User: The target is an SDR family NAD(P)-dependent oxidoreductase from Actinomycetes: MGRVAGKVVVVTGGARGQGAAEVEALAREGATVLATDVLDAEGHALAGRLAADGLQVSYLPLDVRDRQAWDALAAYLEEHHGRVDALVNNAGVAARDRIPDVDPQAWQRTFDINVTGPLHGIQALVPLMRAGASIVNVCSAPS

The starting binder is a nanobody: DVQLQASGGGSVQAGGSLRLSCVASQNVFKFWFMGWYRQVPGSQRERVALIDDQQINYAGSVEGRFTISRDNAKNSIYLQMNNLKPEDSAVYYCRALSKGDYWGQGTQVTVSS

Modelled complex:
Amino acid sequence: MGRVAGKVVVVTGGARGQGAAEVEALAREGATVLATDVLDAEGHALAGRLAADGLQVSYLPLDVRDRQAWDALAAYLEEHHGRVDALVNNAGVAARDRIPDVDPQAWQRTFDINVTGPLHGIQALVPLMRAGASIVNVCSAPS
Amino acid sequence: DVQLQASGGGSVQAGGSLRLSCVASQNVFKFWFMGWYRQVPGSQRERVALIDDQQINYAGSVEGRFTISRDNAKNSIYLQMNNLKPEDSAVYYCRALSKGDYWGQGTQVTVSS
């Protein structure tokens, strides 16, 4: 039994890429995983495939910038599981290469997703977390 | 922007039946779940039944006596309450959850012994 067996885990940005791989890996180790993303078709397809394998995966749409959506997600988790054992803040966008003229709207979007989004998630889900719950912030670095 | 209209409450003798209805102002399949909750004055609101695309869940105290159902064409959910007991007396609320958390106005159910 892995460290996550029987745990309830939320993964943002979970519909494809590294997030989807994390969702699948956690579910195969025995976790109940709620995957969230803005890529609804991909997210539903992932959850359906993993559920067909007998794994405990659900998908709900979430734009991490939207605090009301986080509060609704917290209400869903409360009703279906009563707890959250881990929040994986995987949603994010890479900063583009530096541009001589800063585009304030692109900068604000990056900040909203990478910084404000995880803050919303912590604030919304902490009431469902018990001692020993984890918050994992996934960082992407250019290489 | 989402409105829920609950109806169907009333008074009934113990052992009787009532059917509650909740009509949503938009398509019910867009919600992550819908459900019925009830509240007695002085107590916290408690879950009675939930329905979503995957499953139906009931509180243990009503299982076997109550049935939740959904009619997507009428944007409605229902609660069929059979073999009612005095302890089922409460204000019943419908709820719909999606990106927002919406509650209907309550409908009173009173079960006399």
């Amino acid at each position: 039994m892995g460290r996550v067996a029987g745990k309830v885990v939320v993964v943002t940005g979970g519909a494809r890429g590294q997030g989807a791989a994390e969702v699948e890996a956690l579910a195969r180790e025995g976790a109940t995983v709620l995957a969230t993303d803005v890529l609804d078709a991909e997210g539903h397809a992932l959850a359906g495939r993993l559920a067909a394998d007998g794994l405990q995966v659900s998908y709900l749409p979430l734009d991490v910038r939207d605090r009301q959506a986080w509060d609704a997600l917290a209400a869903y988790l409360e009703e279906h599981h009563g707890r959250v054992d881990a929040l994986v803040n995987n949603a994010g966008v890479a900063a583009r290469d530096r541009i001589p003229d800063v585009d304030p709207q692109a900068w604000q979007r990056t900040f909203d997703i990478n910084v404000t989004g995880p803050l919303h998630g912590i604030q919304a889900l902490v009431p469902l977390m018990r001692a020993g719950a984890s918050i994992v912030n996934v960082c992407s670095a250019p290489s | 922007d989402v409105q829920l209209q609950a109806s169907g409450g009333g008074s009934v003798q113990a052992g009787g039946s009532l059917r509650l209805s909740c009509v949503a102002s938009q398509n019910v399949f867009k919600f992550w779940f819908m459900g019925w909750y009830r509240q007695v004055p002085g107590s916290q609101r408690e879950r009675v039944a939930l329905i979503d695309d995957q499953q139906i869940n009931y509180a243990g105290s009503v299982e076997g006596r109550f049935t939740i159902s959904r009619d997507n064409a009428k944007n409605s959910i229902y609660l069929q309450m059979n073999n009612l007991k005095p302890e089922d007396s409460a204000v019943y609320y419908c709820r719909a959850l999606s990106k927002g958390d919406y509650w209907g106005q309550g409908t009173q159910v009173t079960v006399s012994s």

Where do they meet?

Model: All structures and binding effects here are computed, not measured, and may be mistaken. Numbering runs sequentially along each chain, without an antibody scheme.

The site centers on the target helix bearing A72, Y76, E79 and H80. In the binder's CDR1, W32 lies against target L60, P61, A72 and Y76, and F33 against Y76, E79 and H80. Target E79 forms salt bridges with framework R47 and CDR3 R95, and a hydrogen bond with framework Y37. In CDR2, L50 touches target E79 and D52 hydrogen-bonds to H80. CDR3 L97 rests on target A72, A75 and Y76.

User: Call the best binder so far the parent sequence. If it acquires F33M/S98D, which way does binding move?

Model: Downward, the prediction says. Binder F33 trades its flat ring against target Y76 and H80 for a flexible chain, while CDR3 S98, which grazes target A72, becomes acidic. The variant has no reliable placement, so lost ring packing is only a possible cause.

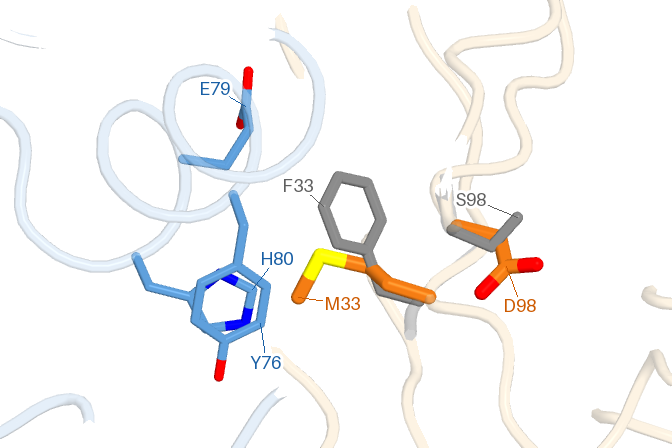
F33M/S98D is overlaid on the parent pose near target Y76, E79 and H80, with old side chains gray, new ones orange and target residues blue. These views use one predicted model apiece and draw its polar contacts as dashes; the discussion ignores those that don't recur across predictions.

User: Is binding lost with L97P/S98R?

Model: Yes, predicted binding declines. Binder L97 covers a nonpolar patch on the target helix. Proline has less reach and may distort CDR3, while arginine adds bulk next door, but the new contacts are uncertain.

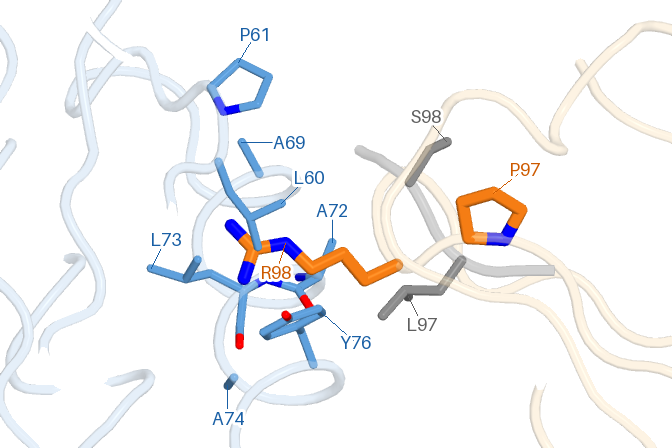
L97P/S98R is overlaid on the parent pose near target A69, A72, L73 and Y76.

User: Would F33Y/D101A count as affinity-maturing?

Model: No, it is predicted to erode affinity. Tyrosine adds a hydroxyl where binder F33 meets target Y76, E79 and H80, perhaps with little room for it. Alanine removes the charge of CDR3 D101, which only skims target A75. No dependable pose emerges, and either replacement could be responsible.

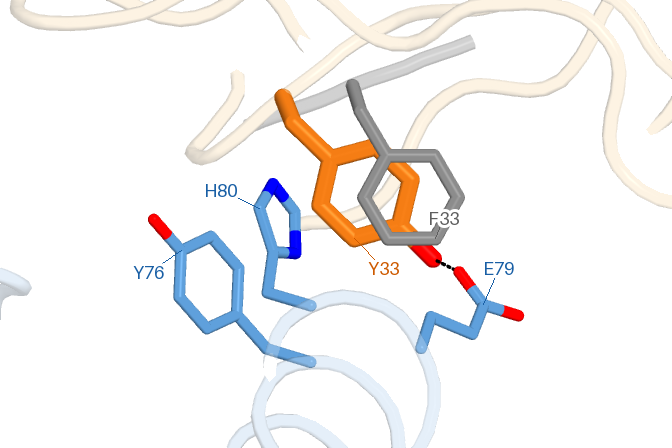
F33Y is shown with target Y76, E79 and H80.

User: Suppose the parent sequence takes W32L/K99N. Where does binding go?

Model: It is expected to fall. Leucine probably cannot span the surface from target L60 to Y76 as binder W32 does. CDR3 K99 has only glancing contacts to lose, around target P61 and A69, though its charge goes too. Where the new side chains settle is unclear.

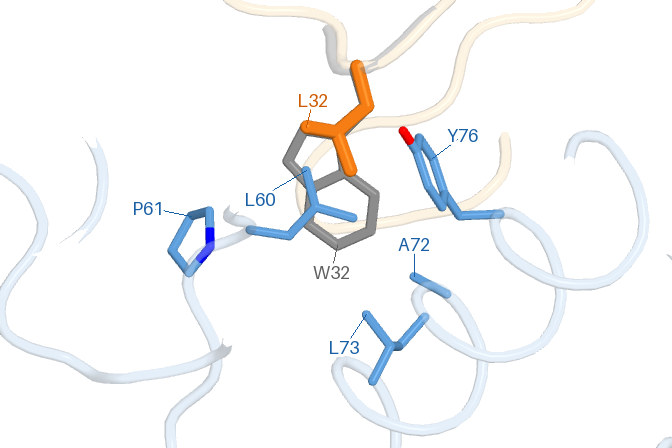
W32L is overlaid on the parent pose near target L60, P61, A72, L73 and Y76.

User: Does F33H/L97M cost binding?

Model: Yes, modelled binding drops. Binder F33 and L97 both lean on target Y76. A smaller, more polar ring and a more flexible chain may cover it less well, although the variant cannot be positioned well enough to check.

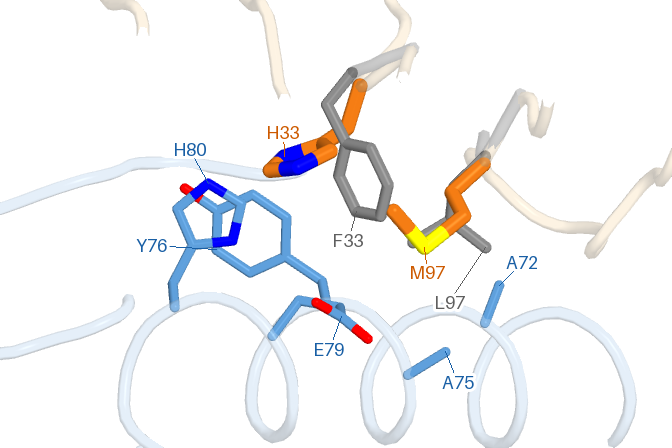
F33H/L97M is overlaid on the parent pose near target A72, A75, Y76, E79 and H80.

User: Does V28I/K99Y mature affinity?

Model: No, computed affinity declines. CDR1 V28 makes no lasting target contact, and binder K99, here exchanged for a neutral ring, only brushes the surface. Those contacts do not explain the decline, and the new ones are unresolved.

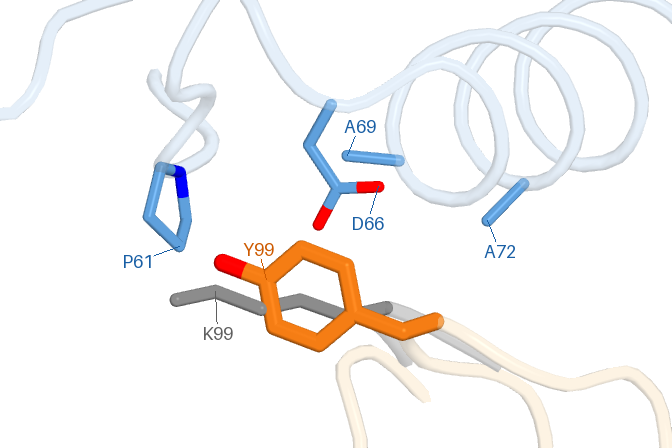
K99Y is shown with target P61, D66, A69 and A72.

User: Which direction would binding take with Q55R/G100L?

Model: Downward, by prediction. CDR2 Q55 grazes target H80, and CDR3 G100 grazes Q68 and A72. Both replacements add bulk, and losing glycine may restrict the loop, but without a trustworthy pose the cause stays open.

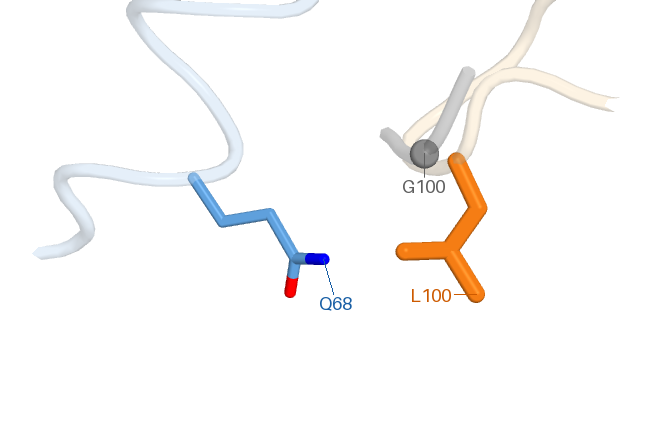
G100L is shown with target Q68.

User: Is binding lost with F33Y/L50M?

Model: Yes, it is predicted to weaken, and the binder's placement becomes uncertain. Binder F33 and L50 both touch target E79. Tyrosine again accompanies a decline, suggesting that its hydroxyl fits poorly, but methionine's longer chain could also contribute.

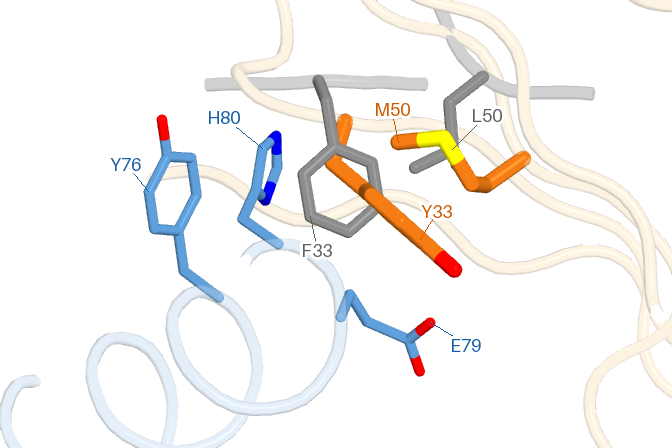
F33Y/L50M is shown with target Y76, E79 and H80.

User: Would L50Q/D52F be an affinity-maturing change?

Model: No, expected affinity falls. Phenylalanine cannot reproduce the hydrogen bond from binder D52 to target H80, and glutamine puts a polar group where binder L50 meets target E79. The missing bond is a plausible cause, with no clear new arrangement to confirm it.

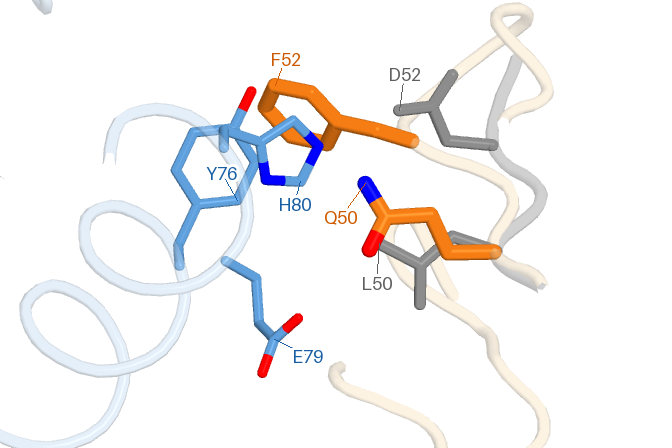
L50Q/D52F is overlaid on the parent pose near target Y76, E79 and H80.

User: If the parent sequence acquires W32M/R95K, how does binding move?

Model: Downward in the prediction, so the starting binder remains the parent sequence. Methionine lacks the broad ring that binder W32 lays on the target. Lysine keeps the charge of binder R95 but may reach target E79 less well. Both are inferences, as the variant finds no convincing pose.

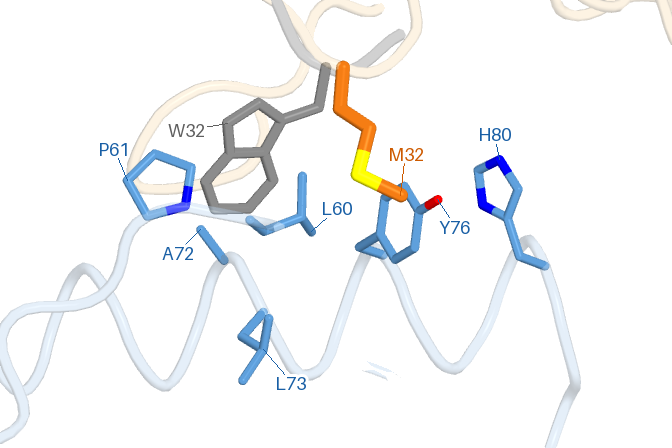
W32M is overlaid on the parent pose near target L60, P61, A72, L73 and Y76.

User: Does L50G/K99R cost binding?

Model: No, predicted binding improves, and this variant becomes the parent sequence. Where binder K99 made only light contact, R99 forms a salt bridge with target D40 and rests against P61. Glycine gives up the contact of binder L50 with target E79. Elsewhere, binder W32 gains target L73, while binder L97 loses target A72. Arginine's longer reach and broad charged tip plausibly help, though this variant alone cannot separate the replacements.

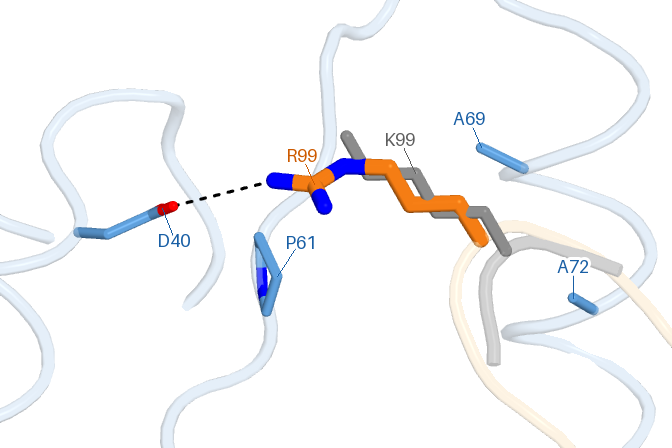
K99R is shown with target D40, P61, A69 and A72.

User: Does F33W/R99K mature affinity?

Model: No, computed affinity stays about flat, and the parent sequence keeps F33 and R99. At binder position 33, contact with target E79 and H80 becomes contact with Y76 and E79. Lysine still touches target P61 but loses the D40 salt bridge. The larger ring may offset that loss, or neither change may matter much.

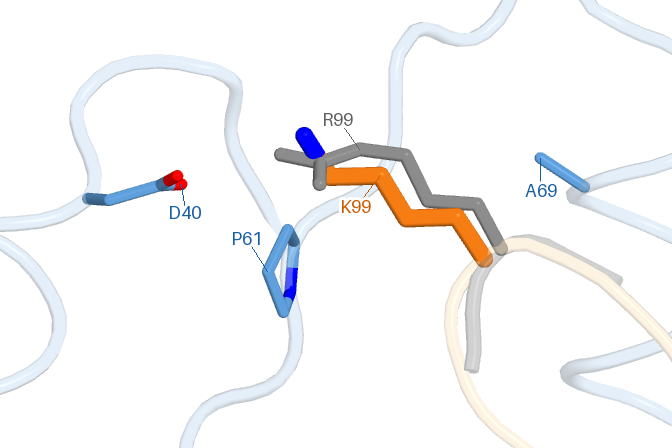
R99K is shown with target D40, P61 and A69.

User: Where would binding go with L97R/D101P?

Model: Sharply downward, according to the prediction. Binder L97 lies on target A75 and Y76, a largely nonpolar surface that probably suits arginine poorly. Binder D101 hardly reaches the target, but proline there could reshape CDR3. The resulting contacts cannot be assigned.

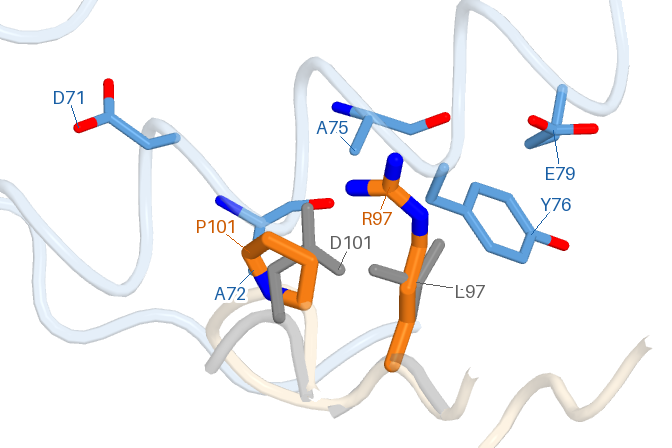
L97R/D101P is overlaid on the parent pose near target D71, A72, A75, Y76 and E79.

User: Is binding lost with D52L/R95S?

Model: Yes, predicted binding falls steeply, with no well-defined pose. Leucine cannot make the hydrogen bond from binder D52 to target H80, nor serine the salt bridge from binder R95 to target E79. Removing these polar anchors together is the likely cause.

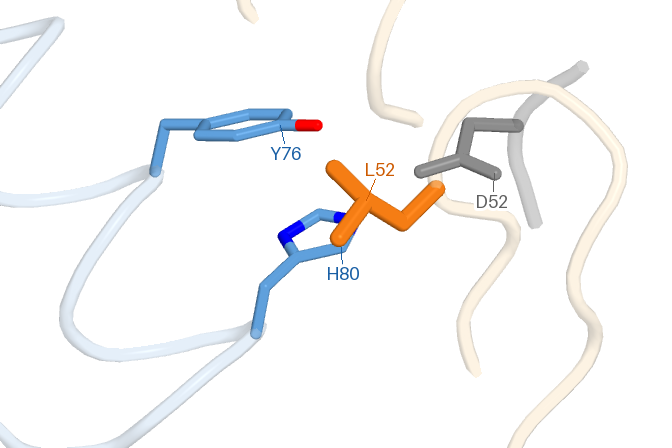
D52L is overlaid on the parent pose near target Y76 and H80.

User: Would D52E/G100H count as affinity-maturing?

Model: Yes, predicted affinity rises greatly, and this variant becomes the parent sequence. The binder shifts on the target. Where binder D52 bonded to target H80, E52 hydrogen-bonds to S58, Y76 and H81 and nestles against them and L60, while its backbone also bonds to S58. Binder H100 has no persistent contact, whereas glycine brushed target Q68 and A72.

In CDR1, F29 gains packing and a backbone hydrogen bond with target H44, and K30 gains a salt bridge with target D40. Binder F33 and Y37 lose their contacts with target E79. Glutamate's extra methylene may let it reach between the target's strand and helix, but histidine could contribute by changing the shape of CDR3.

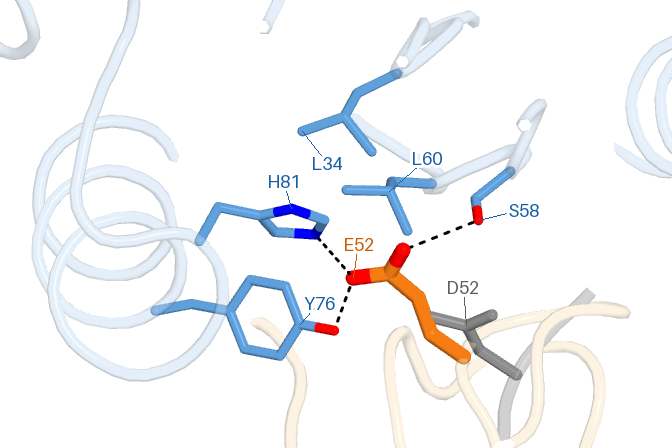
D52E is shown with target L34, S58, L60, Y76 and H81, with the old binder overlaid on the new pose.

User: If this parent sequence acquires D53I/R99H, which way does binding move?

Model: Far downward, as modelled. CDR2 D53 hydrogen-bonds to target H44 and the backbone of Y59, whereas isoleucine merely lies against H44, A47 and Y59. In the shifted pose, binder R99 has a salt bridge with target D66 and a hydrogen bond to Q68, and histidine keeps only a contact with A69. Binder E52 also loses its backbone bond to target S58 and its packing against H81, and binder Q55 loses its bond to the backbone of target L55. The remaining packing apparently cannot replace this polar network.

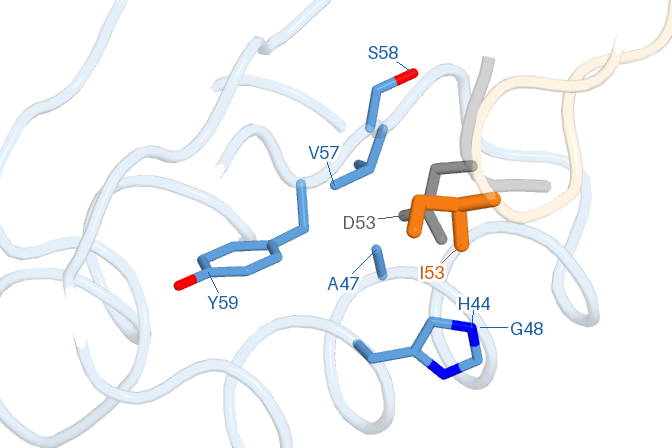
D53I is shown with target H44, A47, S58 and Y59.

User: Does R95G/L97Y cost binding?

Model: Yes, a large loss is predicted. Glycine removes the salt bridge from binder R95 to target E79, and tyrosine may crowd the spot where binder L97 meets target Y76. The variant's position is too uncertain to say more.

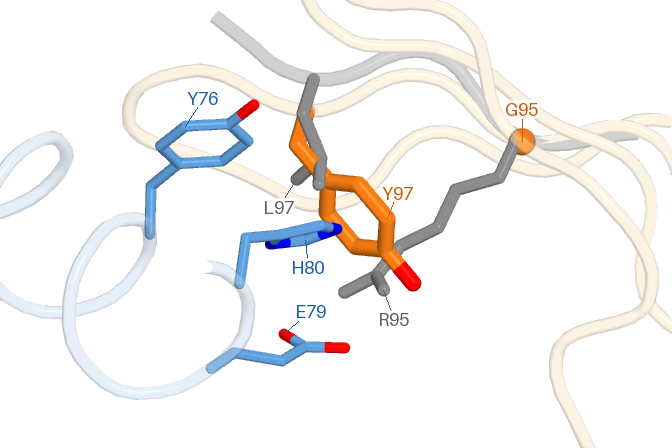
R95G/L97Y is overlaid on the parent pose near target Y76, E79 and H80.

User: Which design comes out best overall?

Model: The one carrying L50G/D52E/K99R/G100H. It is predicted to bind far better than the start, with a confidently modelled interface.

Its sequence is: DVQLQASGGGSVQAGGSLRLSCVASQNVFKFWFMGWYRQVPGSQRERVAGIEDQQINYAGSVEGRFTISRDNAKNSIYLQMNNLKPEDSAVYYCRALSRHDYWGQGTQVTVSS

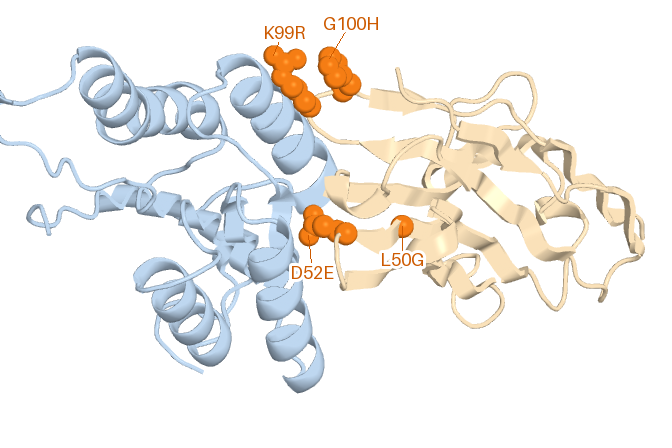
The whole final complex shows the target in pale blue and the binder in pale orange, with side chains that differ from the start as orange spheres.

User: What does this target want from a binder?

Model: The predictions favor a hydrophobic center, with binder W32 across target L60, A72, L73 and Y76, and binder F33 and L97 against Y76. Tryptophan may also serve at position 33, at least in the earlier pose.

Around that center, they favor acidic hydrogen-bond partners in CDR2: E52 for target S58, Y76 and H81, and D53 for target H44 and Y59. Nearby, binder Q55 bonds to the target backbone at L55 and V57. Basic binder residues meet the target's acids, K30 with D40, R95 with E79 and R99 with D66. Binder G50 and H100 accompany the gains without holding the target directly.

Because the replacements come in pairs, individual roles remain inferences. With that limit, the predictions favor avoiding smaller side chains at binder position 32, methionine, histidine or tyrosine at 33, hydrophobic residues at 52 or 53, proline in CDR3, and the loss of R95 or L97.